Researcher: The target is the Pneumocystis multifunctional methyltransferase subunit TRM112: MKLLTANFLQCVVKKCQSNSKSYPLKFENVHIVQKTLDFNPEFLLNIISRVDWKAFILTLEELFGKVTIPYEKPELTIDEVDLLQELHKLLIETQVMEGNLICRNCNHIYPIKEGIPNFLLSEYEI

The starting binder is a nanobody, numbered sequentially along its chain: EVQLVESGGGLVQAGGSLRLSCVASGITISDHLVAWYRQPPGNERDWVATIFKDETDYADSVKGRFTVSRDNAKNTLYLQMNSLEPEDTATYYCWDFDNDIWGQGTLVTVSS

Here is the predicted structure of the unmutated complex.
Amino acid sequence: MKLLTANFLQCVVKKCQSNSKSYPLKFENVHIVQKTLDFNPEFLLNIISRVDWKAFILTLEELFGKVTIPYEKPELTIDEVDLLQELHKLLIETQVMEGNLICRNCNHIYPIKEGIPNFLLSEYEI
Amino acid sequence: EVQLVESGGGLVQAGGSLRLSCVASGITISDHLVAWYRQPPGNERDWVATIFKDETDYADSVKGRFTVSRDNAKNTLYLQMNSLEPEDTATYYCWDFDNDIWGQGTLVTVSS
């Protein structure tokens, strides 16, 4: 699972979806890999407009204990090659293969296996 | 297993139109970030358009000429291409961002 995907996810328990603690989900016990993928700066510029930057910073702090990008979302152009390459590395090439996503509101656990998060609720969990 | 299958490519005159299809299986396409890319002959893949949660974005080179749409009942993504130019000649791919899965591609050739 790419870190960009995690930025788009929230708790799917119905009562949580209106609660601000349903987003972002917290990572727990993760196995992370770096996967080299083709850099496309035009795609990256367009998708960055959809990123919740505050949530992304929180995710980086929780996973790595450090933040290598500006704490406030900068104005980005195609000429900002070094920053776009770092964002590509963090958002697209940094992938969680195993672990858990946890709702901060209800503590529901969404397991990640082979890079795929499981958001299916059982009948007992609805 | 996730699978994407593109179709609708072919030969078209400059100024013409084509509609490409991408049929998905193993995912519900409306829940995913899905994109169109193209690979011109001898070049790298270029991003064309994205759809996610009914919001669409386009590369500057195709904005105003190309339109992405989705038919959720058919689990199908479309690319409507209008006012085609020779520079639009490429193999067109659909891509599921979430699974990092590509289709086989469909060739579009635009003649002058």

Where is the site?

Modeller: It spans target helices bearing Leu4, Thr5, Phe8, Phe43, Asn46 and Arg50, with loop residues including Lys2, Ile116 and Ser122. All structures and binding changes here are computed, not measured. Each step builds on the baseline, the best design so far.

Researcher: Suppose D57S and D98P were introduced together. What would happen to binding?

Modeller: It would likely improve, making this the baseline. In CDR2, position 57 trades a salt bridge with target Arg50 for a hydrogen bond to Asn46. In CDR3, position 98 loses its hydrogen bond to target Thr5, and the proline only grazes Lys2. This step cannot apportion credit between the replacements.

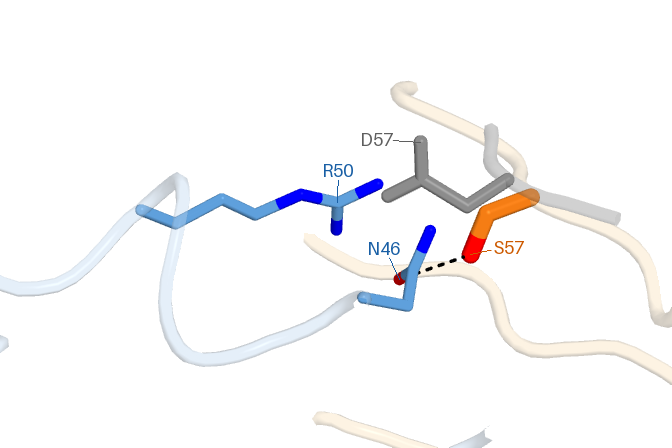
D57S beside target Asn46 and Arg50, with the old side chain gray, the new orange and target residues blue. In every panel, a dashed line is a polar contact in that particular model; the text counts only contacts that most of the models share.

Researcher: Is the F97H variant a weaker or stronger partner?

Modeller: Much weaker, the prediction suggests. Phe97 in CDR3 packs against target Lys2, Leu4, Thr5 and Ile92, and its backbone hydrogen-bonds to Lys2. Histidine yields no reliable pose, perhaps being too polar for this largely greasy patch.

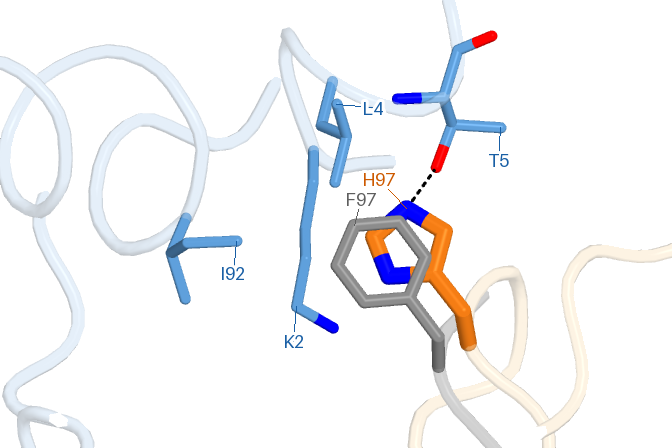
F97H with target Lys2, Leu4, Thr5 and Ile92.

Researcher: Does F97T strengthen binding?

Modeller: No, predicted binding gets far weaker, again without a trustworthy pose. Small, polar threonine probably cannot cover the surface the ring did.

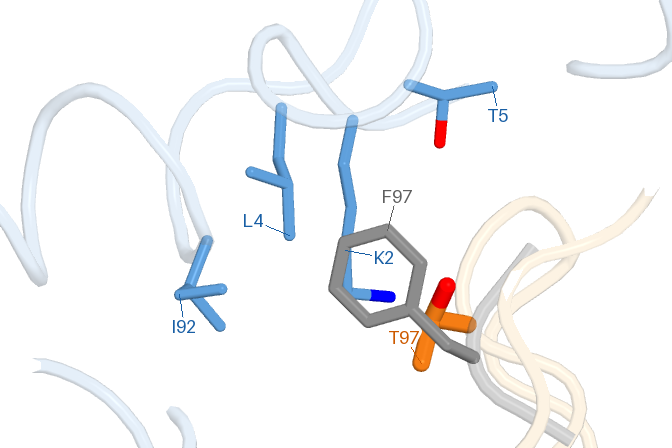
F97T with target Lys2, Leu4, Thr5 and Ile92.

Researcher: If D31N were made, would you call the result a stronger or weaker binder?

Modeller: Far weaker, as modelled. Asp31 in CDR1 has no lasting hold on the target, yet asparagine leaves the pose uncertain. The contacts don't explain it.

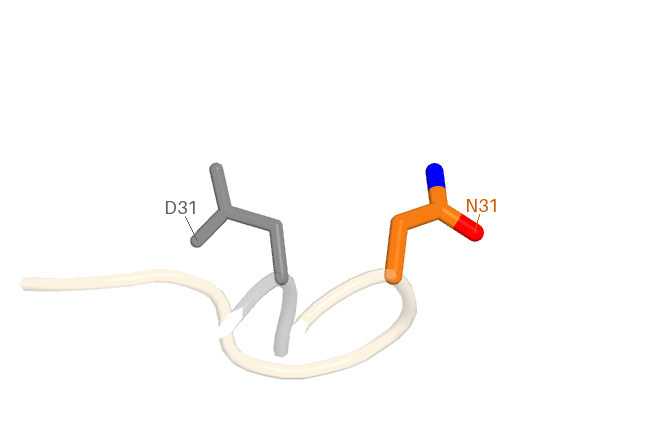
D31N, with no target residue close enough to draw.

Researcher: Is the variant with H32R and F97H worse than the baseline?

Modeller: Yes, it is predicted to be much worse, with no dependable pose. His32 in CDR1 had no consistent target contact. F97H did similar damage alone, so the arginine's own effect is unknown.

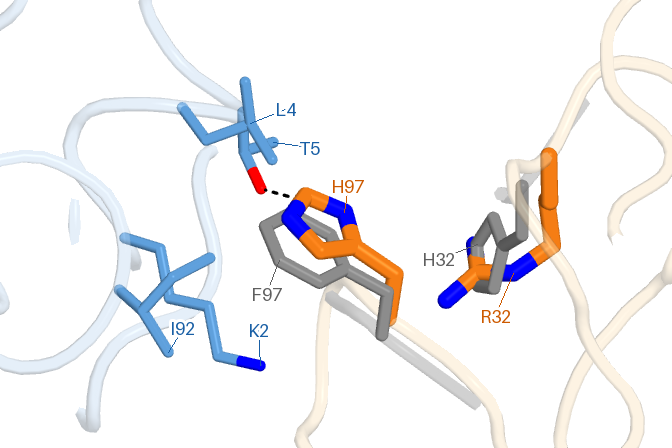
F97H and H32R with target Lys2, Leu4, Thr5 and Ile92.

Researcher: How does F97L change affinity?

Modeller: It probably raises it, and leucine is carried forward. It keeps the packing on target Leu4 and Thr5, gives up Lys2 and Ile92, and moves its backbone hydrogen bond to Thr5. Binder Leu33 also shifts from target Phe43 to Phe8. A branched hydrocarbon may fit more snugly than the ring while staying nonpolar, unlike histidine or threonine.

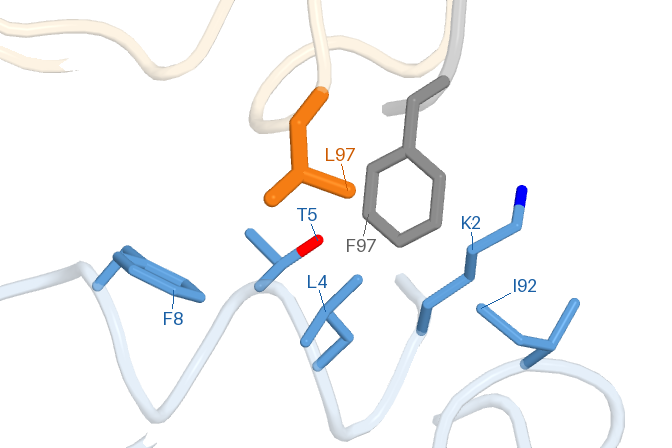
F97L with target Lys2, Leu4, Thr5, Phe8 and Ile92.

Researcher: Suppose P98D were introduced. What then?

Modeller: Binding would probably weaken sharply. Pro98 only brushes target Thr5 and Pro117. Aspartate packs on Thr5, but binder Leu97 loses its packing on Leu4 and Thr5 and leans on Phe43, which binder Trp95 leaves. I infer that proline's rigid backbone helps position CDR3.

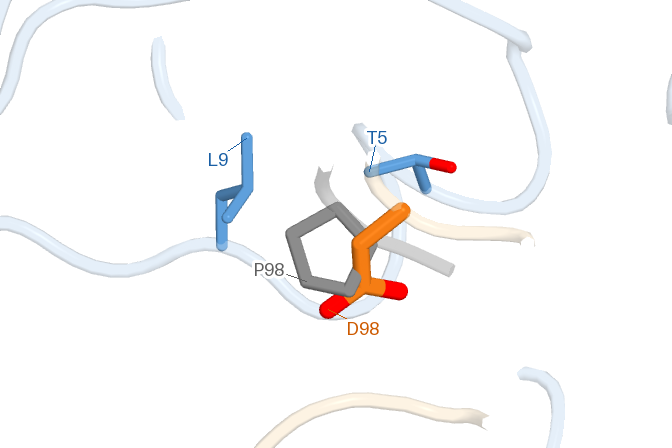
P98D with target Thr5 and Leu9.

Researcher: Is N99R a weaker or stronger partner?

Modeller: Stronger, it appears from the prediction, so it joins the baseline. Asn99 in CDR3 scarcely reaches target Ile116, whereas arginine packs against it, presumably using its long hydrocarbon stem.

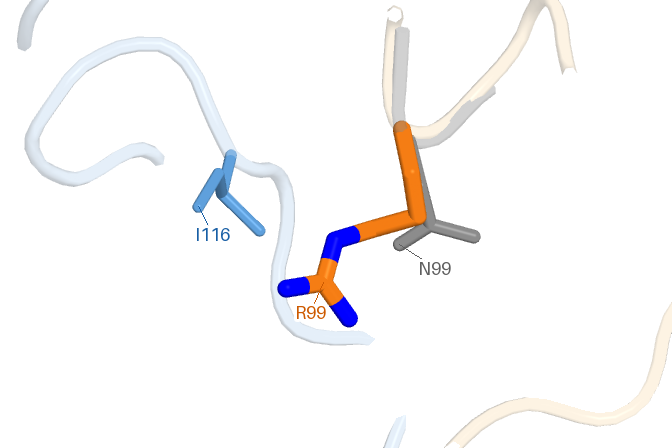
N99R with target Ile116.

Researcher: Does S57D strengthen binding?

Modeller: No, computed binding stays about the same, and serine remains. In this baseline it hydrogen-bonds to target Asn46 and Arg50. Aspartate packs on Asn46 and forms a salt bridge with Arg50, apparently an even trade. That hints that proline drove the first step's gain, though the background has since changed.

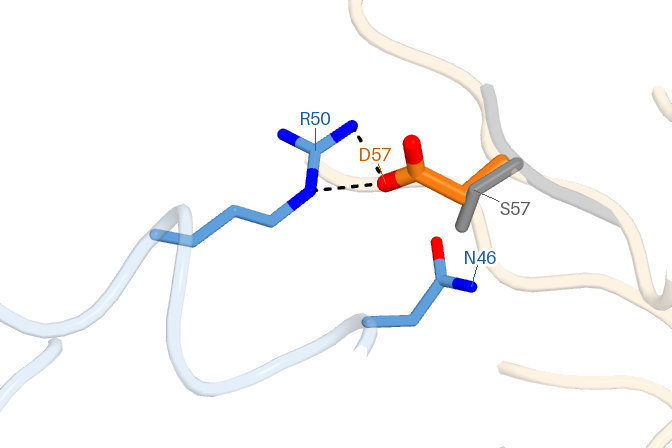
S57D with target Asn46 and Arg50.

Researcher: If R99M were made, would the binder be stronger or weaker?

Modeller: Stronger by prediction, and it becomes the baseline. Methionine extends the packing from target Ile116 to Leu120 and Leu121. A flexible, uncharged chain plausibly suits this hydrophobic cluster better than a charged tip. In CDR1, Gly26 and Ile27 also gain backbone hydrogen bonds to target Ser122.

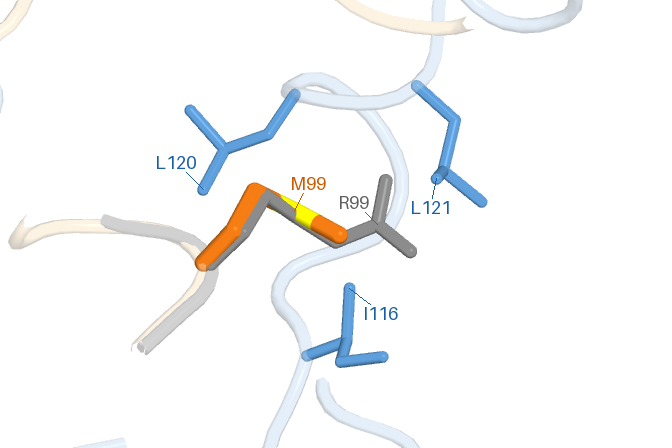
R99M with target Ile116, Leu120 and Leu121.

Researcher: Is the variant with L97F and P98D worse than the baseline?

Modeller: Yes, far worse in the model. Leu97 was packing on target Leu4, Thr5 and Phe8, and Pro98 on Thr5 and Leu120. Phenylalanine instead lies against Lys2, Leu4 and Phe43, aspartate hardly meets Thr5, and CDR1 loses its bonds to Ser122. Earlier steps disfavored each residue separately, so both may contribute.

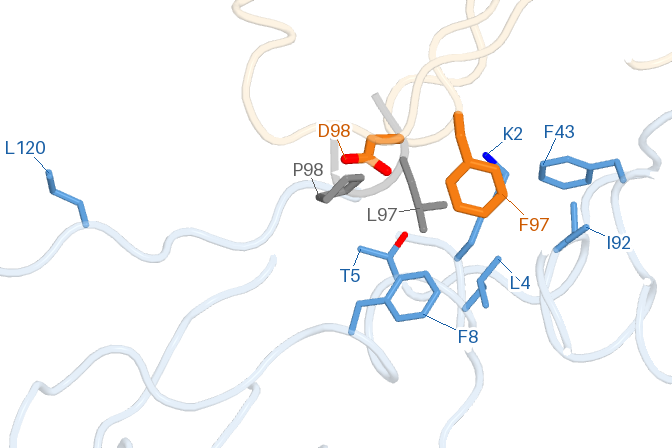
L97F and P98D with target Lys2, Leu4, Thr5, Phe8, Phe43, Ile92 and Leu120.

Researcher: How does S57L change affinity?

Modeller: It probably leaves it unchanged, so serine stays. Leucine swaps the hydrogen bonds for packing on target Asn46, Ile47 and Arg50, which may compensate. CDR1's bonds to Ser122 disappear without an evident net cost.

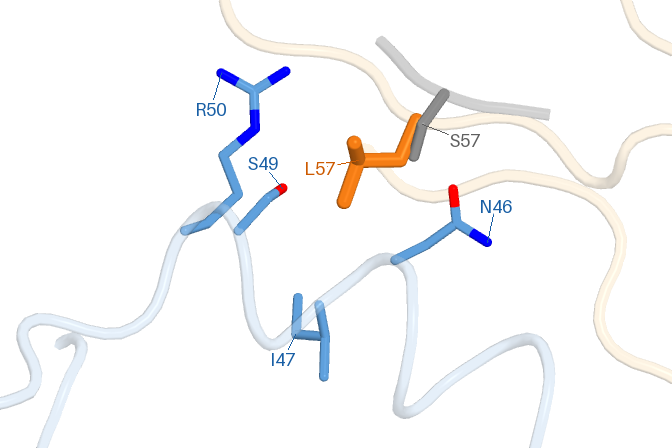
S57L with target Asn46, Ile47, Ser49 and Arg50.

Researcher: Suppose S57N were introduced. What would happen?

Modeller: Binding would probably weaken greatly. Asparagine merely packs on target Asn46, dropping serine's hydrogen bonds. The Ser122 bonds vanish too, but they also did with leucine. The likelier cause is losing Arg50, which serine, aspartate and leucine each engage in their own way.

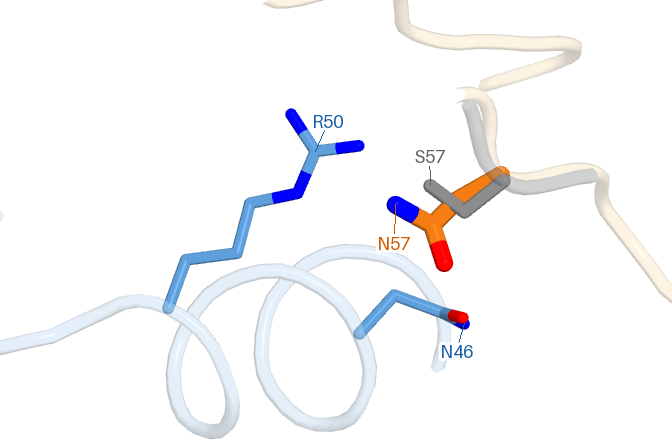
S57N with target Asn46 and Arg50.

Researcher: Is I27S a weaker or stronger partner?

Modeller: It is expected to be much weaker. Ile27 packs on target Leu121 and bonds through its backbone to Ser122, while serine keeps no stable contact. Binder Gly26 also releases Ser122, and Leu97 leaves target Phe8. The hydrophobic side chain may anchor CDR1.

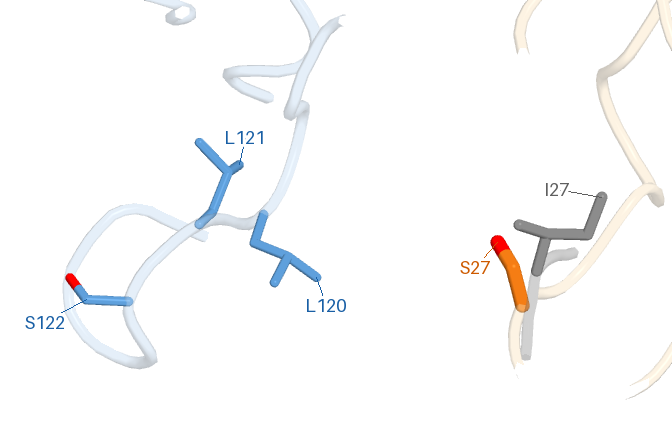
I27S with target Leu120, Leu121 and Ser122.

Researcher: Do I27Q and L97Y together strengthen binding?

Modeller: No, predicted binding falls steeply, and the nanobody sits differently. Glutamine loses isoleucine's hold on target Leu121 and Ser122. Tyrosine packs on Thr5 and Pro117, abandoning Leu4 and Phe8. Both add polarity at hydrophobic contacts, but their effects cannot be separated.

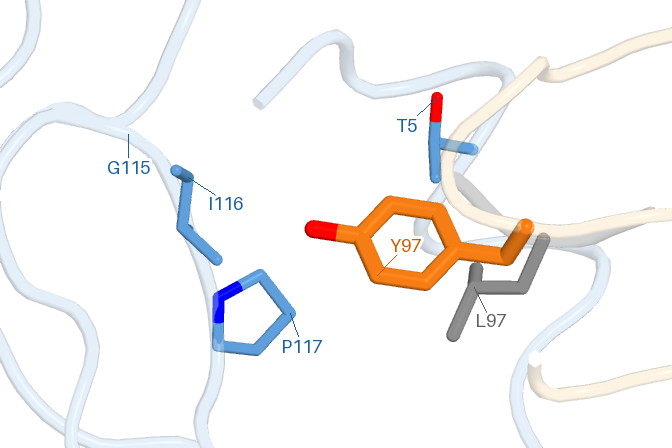
L97Y with target Thr5, Gly115, Ile116 and Pro117, the old binder laid onto the new pose.

Researcher: If S57D and P98D were made, would the result be stronger or weaker?

Modeller: Much weaker, as computed. Asp57 replaces serine's hydrogen bonds with packing on target Asn46 and a salt bridge to Arg50. Asp98 hydrogen-bonds to Thr5 but loses proline's contact with Leu120, and CDR1 lets go of Ser122. Earlier, S57D alone was neutral and P98D alone very costly, so losing proline is the likely cause.

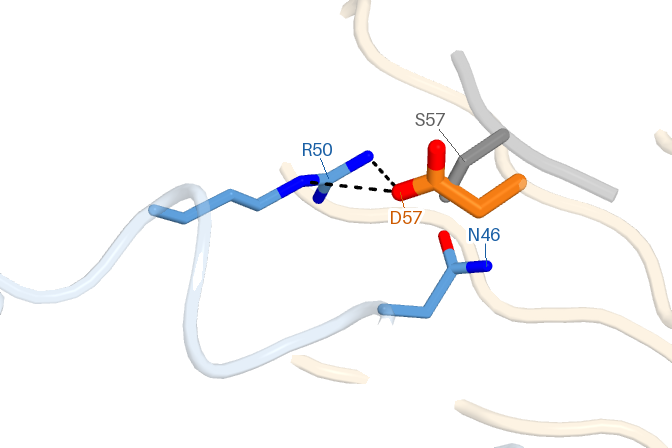
S57D with target Asn46 and Arg50.

Researcher: Which design comes out best?

Modeller: The baseline reached with R99M, which differs from the start by D57S, F97L, D98P and N99M. It is predicted to bind far better, with a confidently modelled interface: EVQLVESGGGLVQAGGSLRLSCVASGITISDHLVAWYRQPPGNERDWVATIFKDETSYADSVKGRFTVSRDNAKNTLYLQMNSLEPEDTATYYCWDLPMDIWGQGTLVTVSS

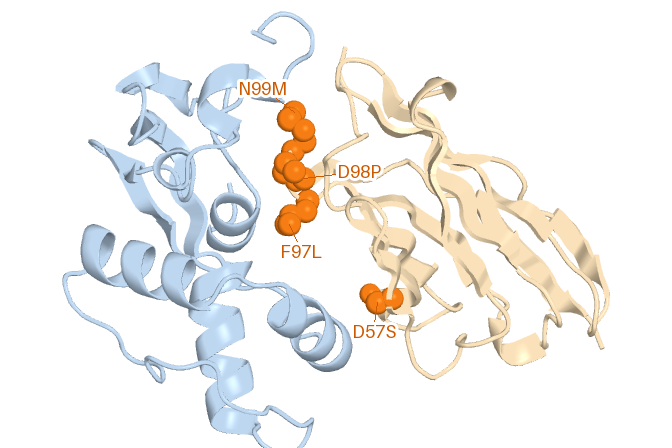
The final complex, with the target pale blue, the binder pale orange and side chains differing from the start as orange spheres.

Researcher: What does this target want from a binder?

Modeller: The predictions favor a largely nonpolar CDR3: leucine at 97 against target Leu4, Thr5 and Phe8, proline at 98, and methionine at 99 against Ile116, Leu120 and Leu121. They also favor Ile27 against target Leu121, and a residue at 57 that engages target Arg50, whether serine, aspartate or leucine. Binder Leu33, Trp47, Phe52 and Trp95 add packing around target Phe8 and Phe43, and Asp100 pairs with target Lys2, though these were never varied.

The predictions argue against polar residues at binder positions 27 and 97, aspartate at 98 and asparagine at 57. They also disfavor D31N, even though Asp31 makes no regular contact with the target.